The target was a nickel-responsive regulator from Methanomassiliicoccales, possibly a single domain of the protein. Its site lay mainly on β-strands, where hydrophobic side chains sat among basic and polar ones.

Target sequence: MITSDFSAYAVKIDIHLHERVLSAMLHSRIESLLSAIAKECMAAGATLIGHIKCLATTADHGFLAASVVDERVAPRSRGGLEDGIEEIAIVLNALLYGLSRDKVEEIVKSTAQQELDIPGAHIHLTDLDGDNHHGGHHHEHHAHDH

Starting 71-residue minibinder: MEILELAIFILDAVEDGNKAEVEYYMSKLKKDHPDEPELVKKVVKLLDEFMEKGMSPDEAIREFMEIMRNQ

Predicted starting complex, target first:
Amino acid sequence: MITSDFSAYAVKIDIHLHERVLSAMLHSRIESLLSAIAKECMAAGATLIGHIKCLATTADHGFLAASVVDERVAPRSRGGLEDGIEEIAIVLNALLYGLSRDKVEEIVKSTAQQELDIPGAHIHLTDLDGDNHHGGHHHEHHAHDH
Amino acid sequence: MEILELAIFILDAVEDGNKAEVEYYMSKLKKDHPDEPELVKKVVKLLDEFMEKGMSPDEAIREFMEIMRNQ
């Protein structure tokens, strides 16, 4: 299965909501995010989407696990979100072939900014994987610098 | 990725019969959390129960969240 051109990229997306939003709208935006990432990766030249998955969590307003396997297939989800969310964290991992990890990162970050552009929301993205392209030494390079 | 996300991604891959993804996420779970062996062991045990006993995905996810909440 995994031979060449395989890429994996993980990100945490923290969303702080200053205005009340319906949980159904958040659910819809999260599914749209997965679909848009799949479509943009294929448009950019990916040869195969493996799986794009996320887990959205809240303190007390539920969770949503969602995934997409193909840009032409609707995302599926499990769980549920409740109204009244002020903060939600989304951990997303994209597994695919035919694009560099840096290109996948670029698409994921730009797509998240577009799809999660919710009135009254502030979003912050944090890379979760060490850079696998350079990751064998990233800890040492940065640890020496403090 | 945290143990919770990895556990849920493994569960999803098991439901799909996607052995390559199960191996990928299981390896990542063990590699990325070497200082949490008891927690990883609890999660792996629950994943085994899910596969062997036909536990529902919803019940497994609730159990994962309970394990993580008690940390």
């Amino acid at each position: 299965m995994i031979t060449s051109d395989f890429s994996a990229y993980a990100v945490k997306i923290d969303i702080h909501l200053h205005e009340r939003v319906l949980s159904a709208m958040l659910h819809s935006r999260i599914e749209s995010l997965l679909s848009a990432i799949a479509k943009e990766c294929m448009a950019a030249g990916a040869t195969l989407i493996g799986h794009i998955k996320c887990l959205a969590t809240t303190a007390d307003h539920g969770f949503l696990a969602a995934s997409v396997v193909d840009e032409r297939v609707a995302p599926r989800s499990r769980g549920g979100l409740e109204d009244g969310i002020e903060e939600i964290a989304i951990v997303l991992n994209a597994l695919l072939y035919g694009l560099s990890r840096d290109k996948v990162e670029e698409i994921v970050k730009s797509t998240a900014q577009q799809e999660l552009d919710i009135p009254g929301a502030h979003i912050h993205l944090t890379d979760l994987d060490g850079d696998n392209h350079h990751g064998g030494h990233h800890h040492e390079h940065h640890a020496h610098d403090h | 990725m945290e143990i919770l996300e990895l556990a849920i991604f493994i569960l999803d891959a098991v439901e799909d019969g996607n052995k390559a993804e199960v191996e990928y996420y299981m390896s990542k779970l063990k590699k990325d959390h070497p200082d949490e062996p008891e927690l990883v062991k609890k999660v792996v045990k629950l994943l085994d129960e899910f596969m062997e006993k036909g536990m529902s995905p919803d019940e497994a996810i609730r159990e994962f969240m309970e394990i993580m909440r008690n940390q």

All structures and changes in binding were computed, and none was checked by experiment. Helices 1, 2 and 4 of the binder faced the site. Each candidate was built on and compared with the current lead, initially the starting design. Mutations always refer to the binder.

I8M/D12F changed two helix 1 residues: I8 had packed against target L55, and D12 had formed salt bridges with target K53 and R76. Predicted binding was much weaker. M8 still touched L55 and F12 met target A65 and R78, but binder L4 and E5 lost L55. The added bulk may have displaced the helix.

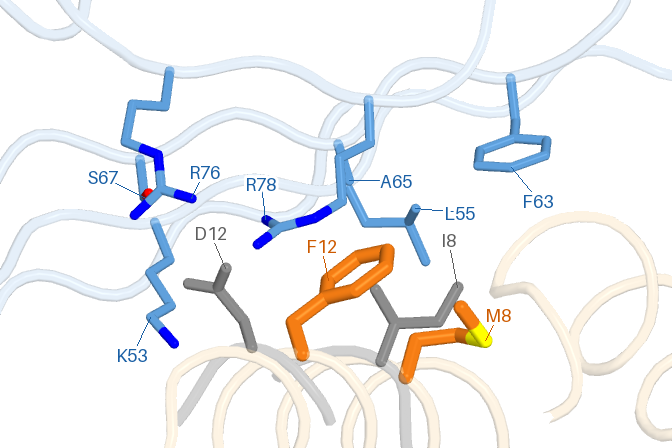
I8M/D12F near target K53, L55, R76 and R78, with old side chains gray, new ones orange and target residues blue. Dashes in these pictures mark polar contacts in a single prediction; the text goes by what most predictions agree on, which may be fewer bonds.

E21S shortened a helix 2 glutamate that had hydrogen-bonded to target H51, paired with K53 and packed against H51 and L95. The result was a large predicted loss. The binder could not be placed with confidence, suggesting that glutamate's reach and charge anchored it.

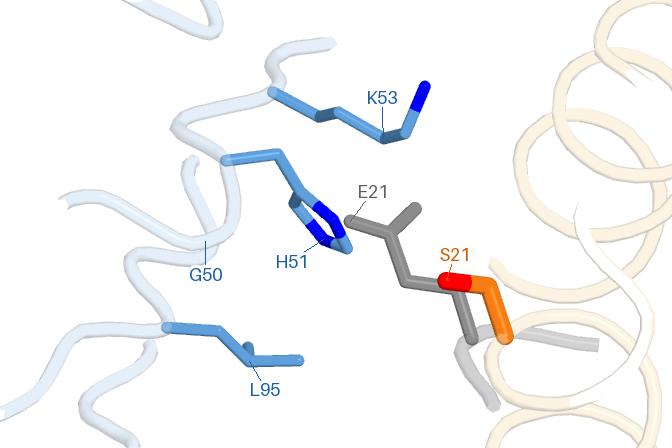
E21S beside target H51, K53 and L95.

E15D trimmed the helix 1 acid that paired with target R78. This was a better predicted binder and became the current lead. The salt bridge persisted, and binder F9 gained contact with target L55. A shorter acid may have held the arginine with less loss of flexibility.

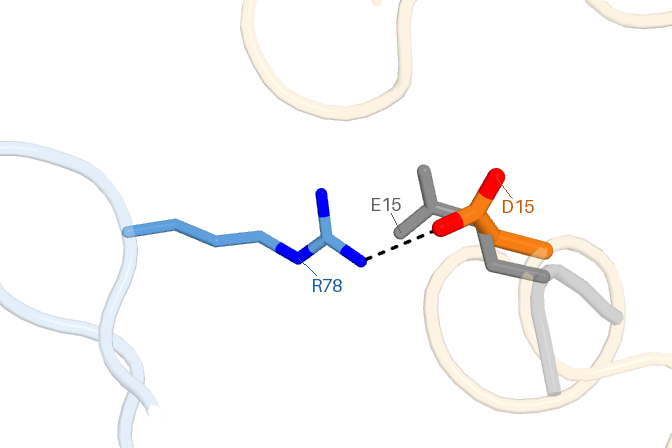
E15D beside target R78.

E2P/I8A/D12M altered N-terminal E2, which had no stable contact, I8 on target L55, and D12, now paired with target K53, R76 and R78. A predicted gain followed, and all three mutations were carried forward. P2 grazed target V91 and L128, A8 retained L55, and M12 packed against K53, A65 and A66, while binder D16 picked up a salt bridge to K53. Flexible methionine may have suited this alanine patch, although no mutation was isolated.

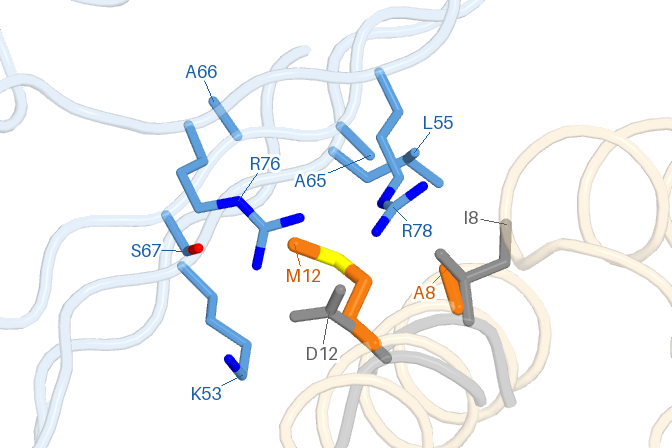
I8A/D12M near target K53, L55, A65 and A66.

In M1L/E5V/Y25L, the original M1 had touched target V91 and N93, and E5 had touched L55 and V91. Y25, in helix 2, had hydrogen-bonded to target H51 and N93 and packed against K53. The candidate was a poorer predicted binder. L1 shifted to target A10 and L128, V5 kept only V91, L25 had no lasting contact, and binder E21 lost H51. Removing tyrosine's ring and hydroxyl was one plausible cause.

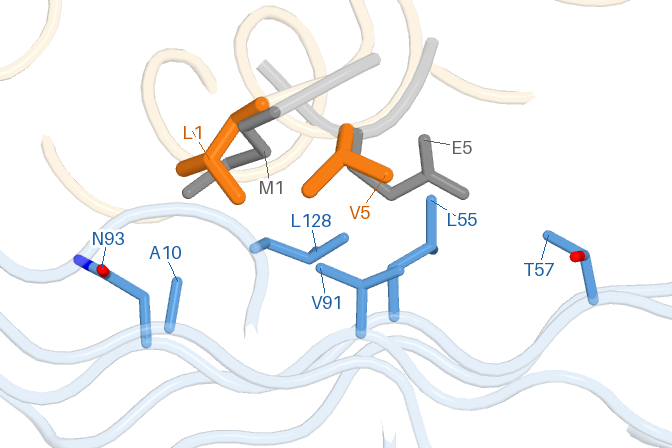
M1L/E5V near target A10, L55, V91 and N93.

L4V shortened a helix 1 side chain resting on target L55. Predicted binding was essentially unchanged, and the current lead stayed. V4 only brushed L55, suggesting that this contact contributed little.

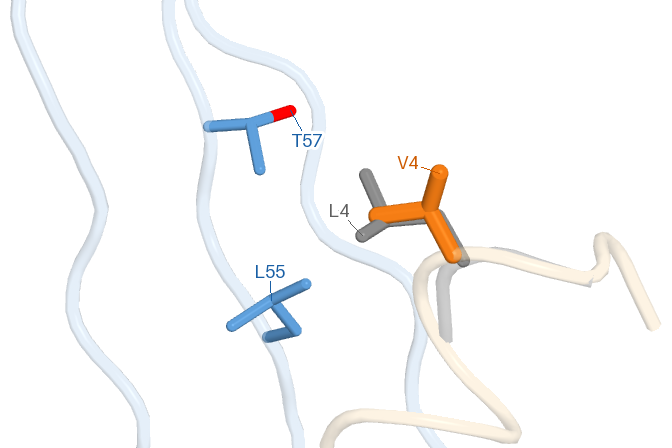
L4V beside target L55 and T57.

D15Q removed the charge that paired with target R78. There was no clear predicted change, and the mutation was not kept. Q15 hydrogen-bonded to R78, so a neutral polar partner appeared sufficient.

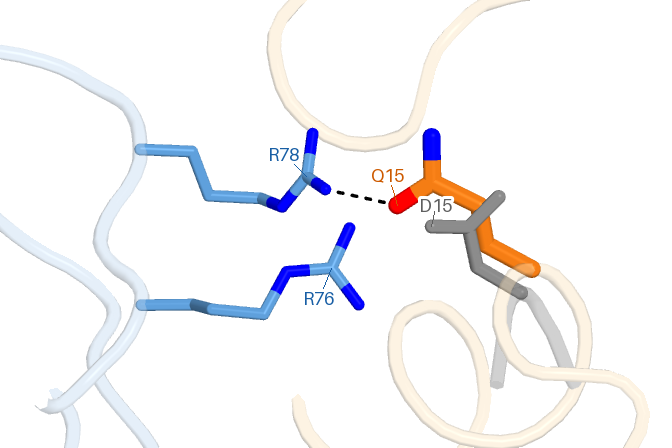
D15Q beside target R76 and R78.

F9I replaced a helix 1 ring that lay against target K53, C54 and L55. The predicted loss was large. I9 touched K53 and N93, while binder Y25 lost its K53 packing and its hydrogen bond to N93. The flat ring probably both covered the strand and supported the neighboring tyrosine.

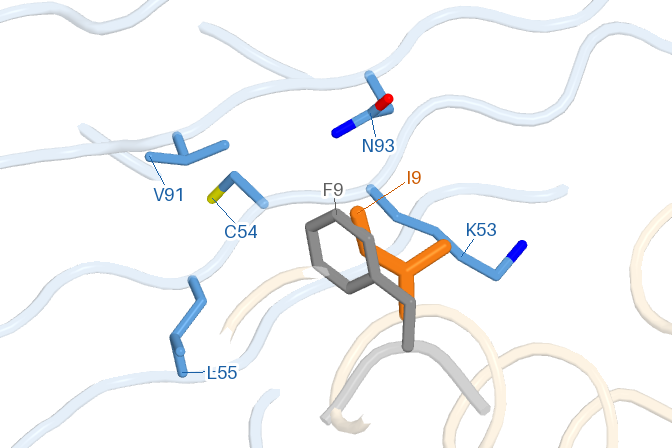
F9I among target K53, C54, L55 and N93.

A8Y/D32N/R62M changed A8 on target L55, D32 in helix 2, which had no stable contact, and R62 in helix 4, on target F63. Predicted binding was weaker. N32 stayed clear of the target and M62 retained F63. Y8 added target A65, while binder M12 left K53, A65 and A66 for R78, suggesting that the tyrosine crowded it out.

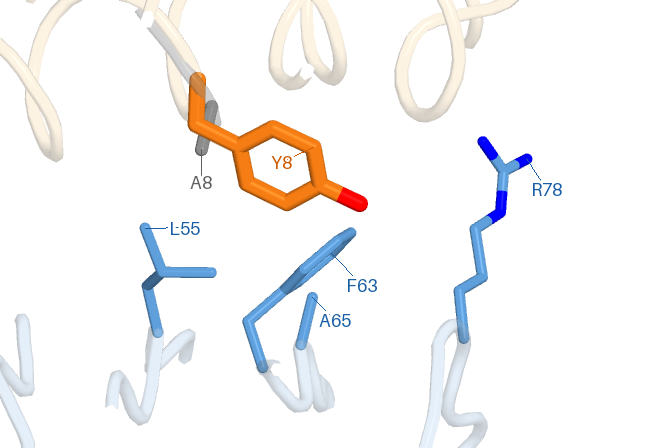
A8Y near target L55, F63, A65 and R78.

M1A truncated the N-terminal side chain that packed against target V91 and N93. This gave a predicted loss. A1 only skimmed target N93 and L128, and binder Y25 lost its hydrogen bond to N93. Alanine was probably too short to fill the space.

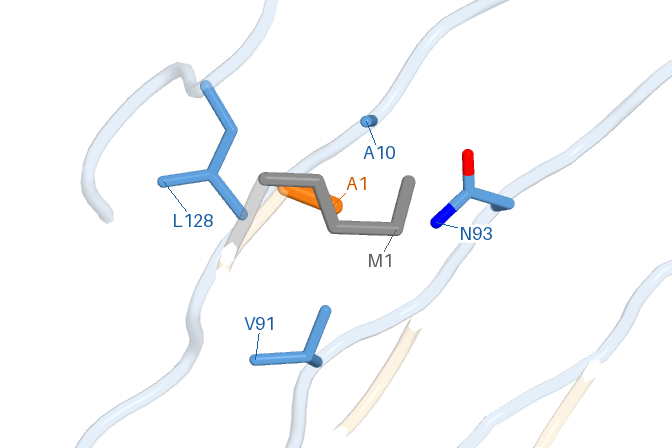
M1A near target V91, N93 and L128.

P57R replaced a helix 4 proline lying against target R78. The candidate was a comparable predicted binder and was not adopted. R57 also packed against R78, so the contact did not seem to require proline.

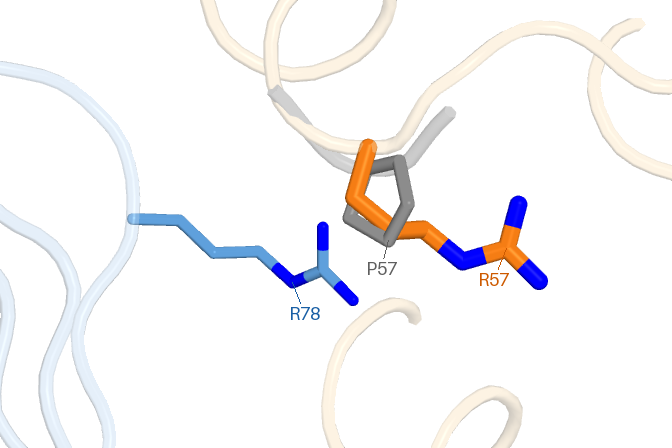
P57R beside target R78.

E5D shortened the helix 1 acid that touched target L55 and V91. Predicted binding stayed about level, leaving the current lead in place. D5 kept only V91, implying that its reach to L55 was dispensable.

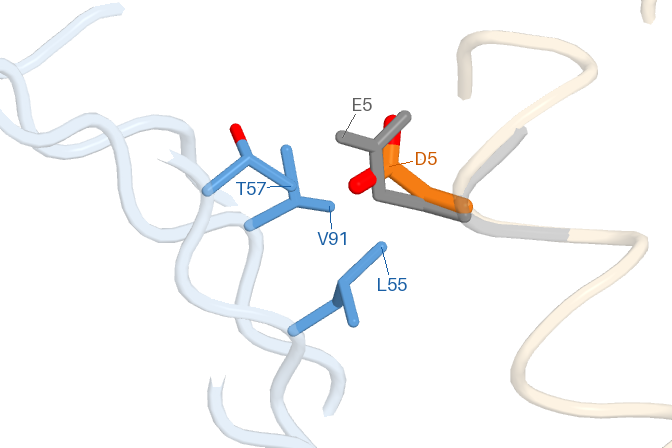
E5D near target L55 and V91.

A13S/D16E modified helix 1, where A13 had grazed target K53 and D16 had formed salt bridges with K53 and R76. Predicted binding was stronger, and the candidate became the current lead. S13 still only grazed K53. E16 kept the K53 bridge, gave up R76, packed against target H51 and hydrogen-bonded to S67, while binder E21 gained a hydrogen bond to the H51 backbone. Glutamate's extra reach was the likelier explanation, though the mutations were not separated.

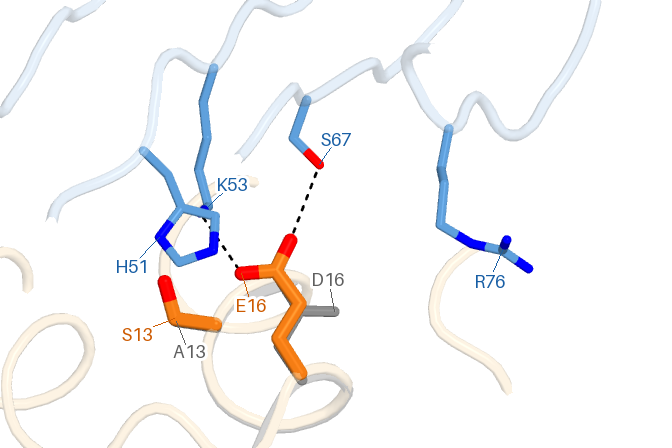
A13S/D16E near target H51, K53, S67 and R76.

M1I/L6Y/V14I replaced M1, on target V91 and N93, and two helix 1 residues without stable target contacts. A predicted loss resulted. I1 exchanged V91 for target A10, while Y6 and I14 stayed off the interface. Branched isoleucine may have fitted less well than methionine, but effects within the binder could not be excluded.

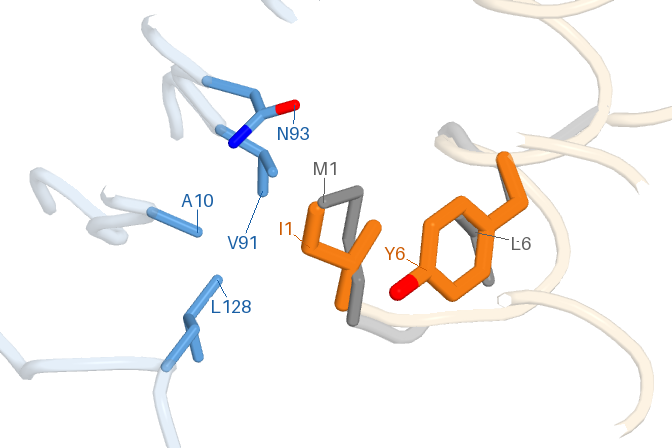
M1I/L6Y near target A10, V91 and N93.

K19P/Y24W changed helix 2, where K19 had no stable contact and Y24 packed against target F6, A8 and L95. The prediction showed little difference, and neither mutation was retained. P19 stayed off the target, while W24 kept all three contacts and added N93. This hydrophobic patch apparently accepted either large aromatic.

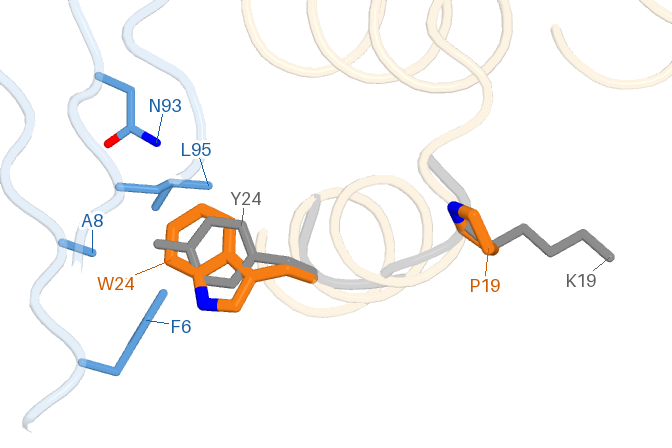
K19P/Y24W with target F6, A8, N93 and L95.

M1I/S27D replaced M1, on target V91 and N93, along with S27, a helix 2 residue without stable contacts. This was a poorer predicted binder. I1 again traded V91 for target A10, D27 made no lasting contact, and binder E21 lost its bond to the target H51 backbone. The repeated pattern implicated isoleucine without isolating it.

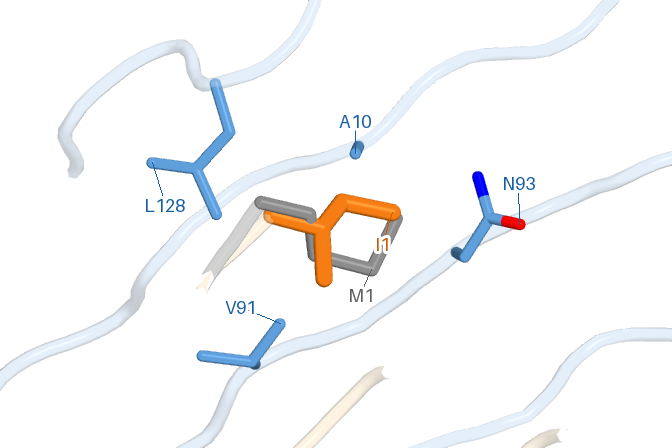
M1I near target A10, V91 and N93.

S13Y enlarged a residue that had only brushed target K53. Predicted binding was far weaker. Y13 packed against K53, but binder L4, F9 and M12 lost target L55, V91 and A66, respectively. Despite some new contacts nearby, the ring probably wedged helix 1 out of position.

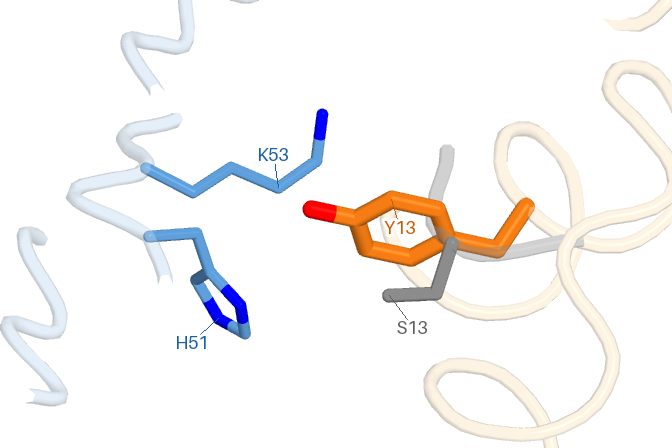
S13Y beside target H51 and K53.

D32E lengthened a helix 2 acid with no stable target contact. The predicted effect was negligible, and the current lead was retained. E32 also stayed off the interface, which likely explained the tolerance.

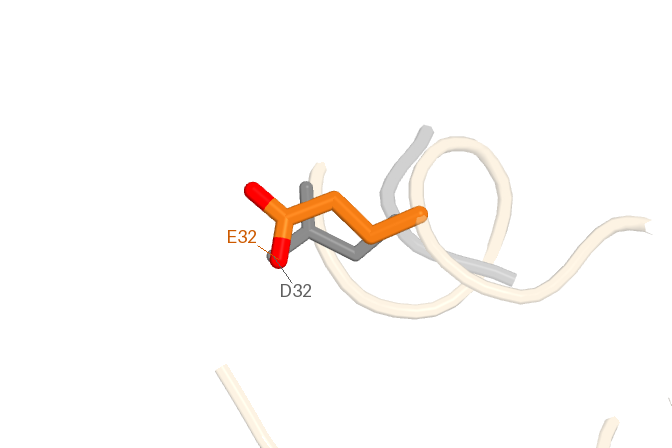
D32E, with no target residue close enough to be drawn.

E16R/Y24H reversed the charge of E16, which had engaged target H51, K53 and S67, and replaced Y24, which had packed against target F6, A8 and L95. A large predicted loss followed. Neither new residue held a stable contact, and binder E21 and Y25 lost target L95. Repulsion from target K53 and a smaller, more polar ring on the hydrophobic patch could each have contributed.

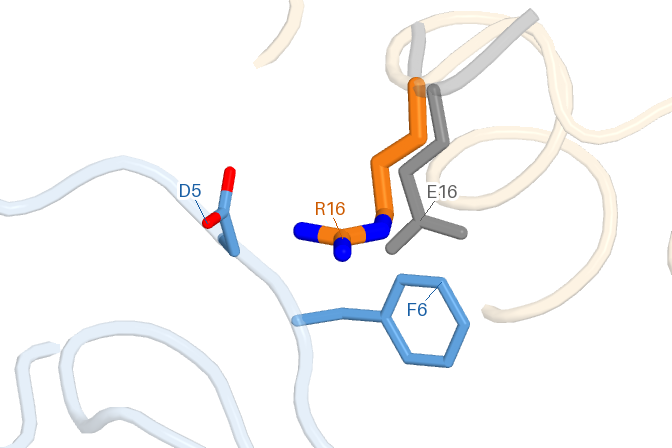
E16R near target D5 and F6, with the earlier binder superimposed on the new pose.

The best design was therefore the A13S/D16E candidate, carrying E2P/I8A/D12M/A13S/E15D/D16E in all. It was a much better predicted binder than the starting design, with a confidently modelled interface.

Final sequence: MPILELAAFILMSVDEGNKAEVEYYMSKLKKDHPDEPELVKKVVKLLDEFMEKGMSPDEAIREFMEIMRNQ

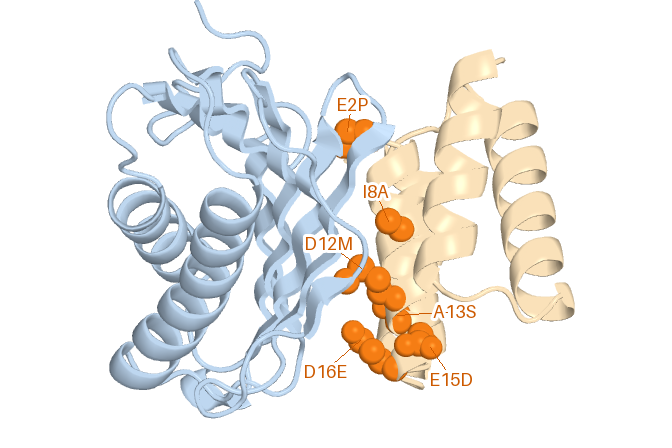
The final complex, with the target pale blue, the binder pale orange and side chains that differ from the start as orange spheres.

Overall, the predictions favored glutamates at binder positions 16 and 21 around target H51 and K53, and a short acid or glutamine at 15 for target R78. For packing, they favored phenylalanine at 9 against target K53 and C54, a large aromatic at 24 over target F6, A8 and L95, and tyrosine at 25 to reach target N93. Methionine was preferred at 1, on target V91 and N93, and at 12, on target A65 and A66, with small residues at 8 and 13. Evidence for positions 8, 12, 16, 24 and 25 came only from combined mutations. Binder helix 4 covered target H61, F63 and R78, and positions 4, 5, 32 and 57 tolerated the single changes tried.

The clearest changes to avoid were shortening binder M1 or E21, removing the F9 ring and adding bulk at 13. Candidates with an aromatic at 8 or 12, or arginine at 16, were also poorer predicted binders.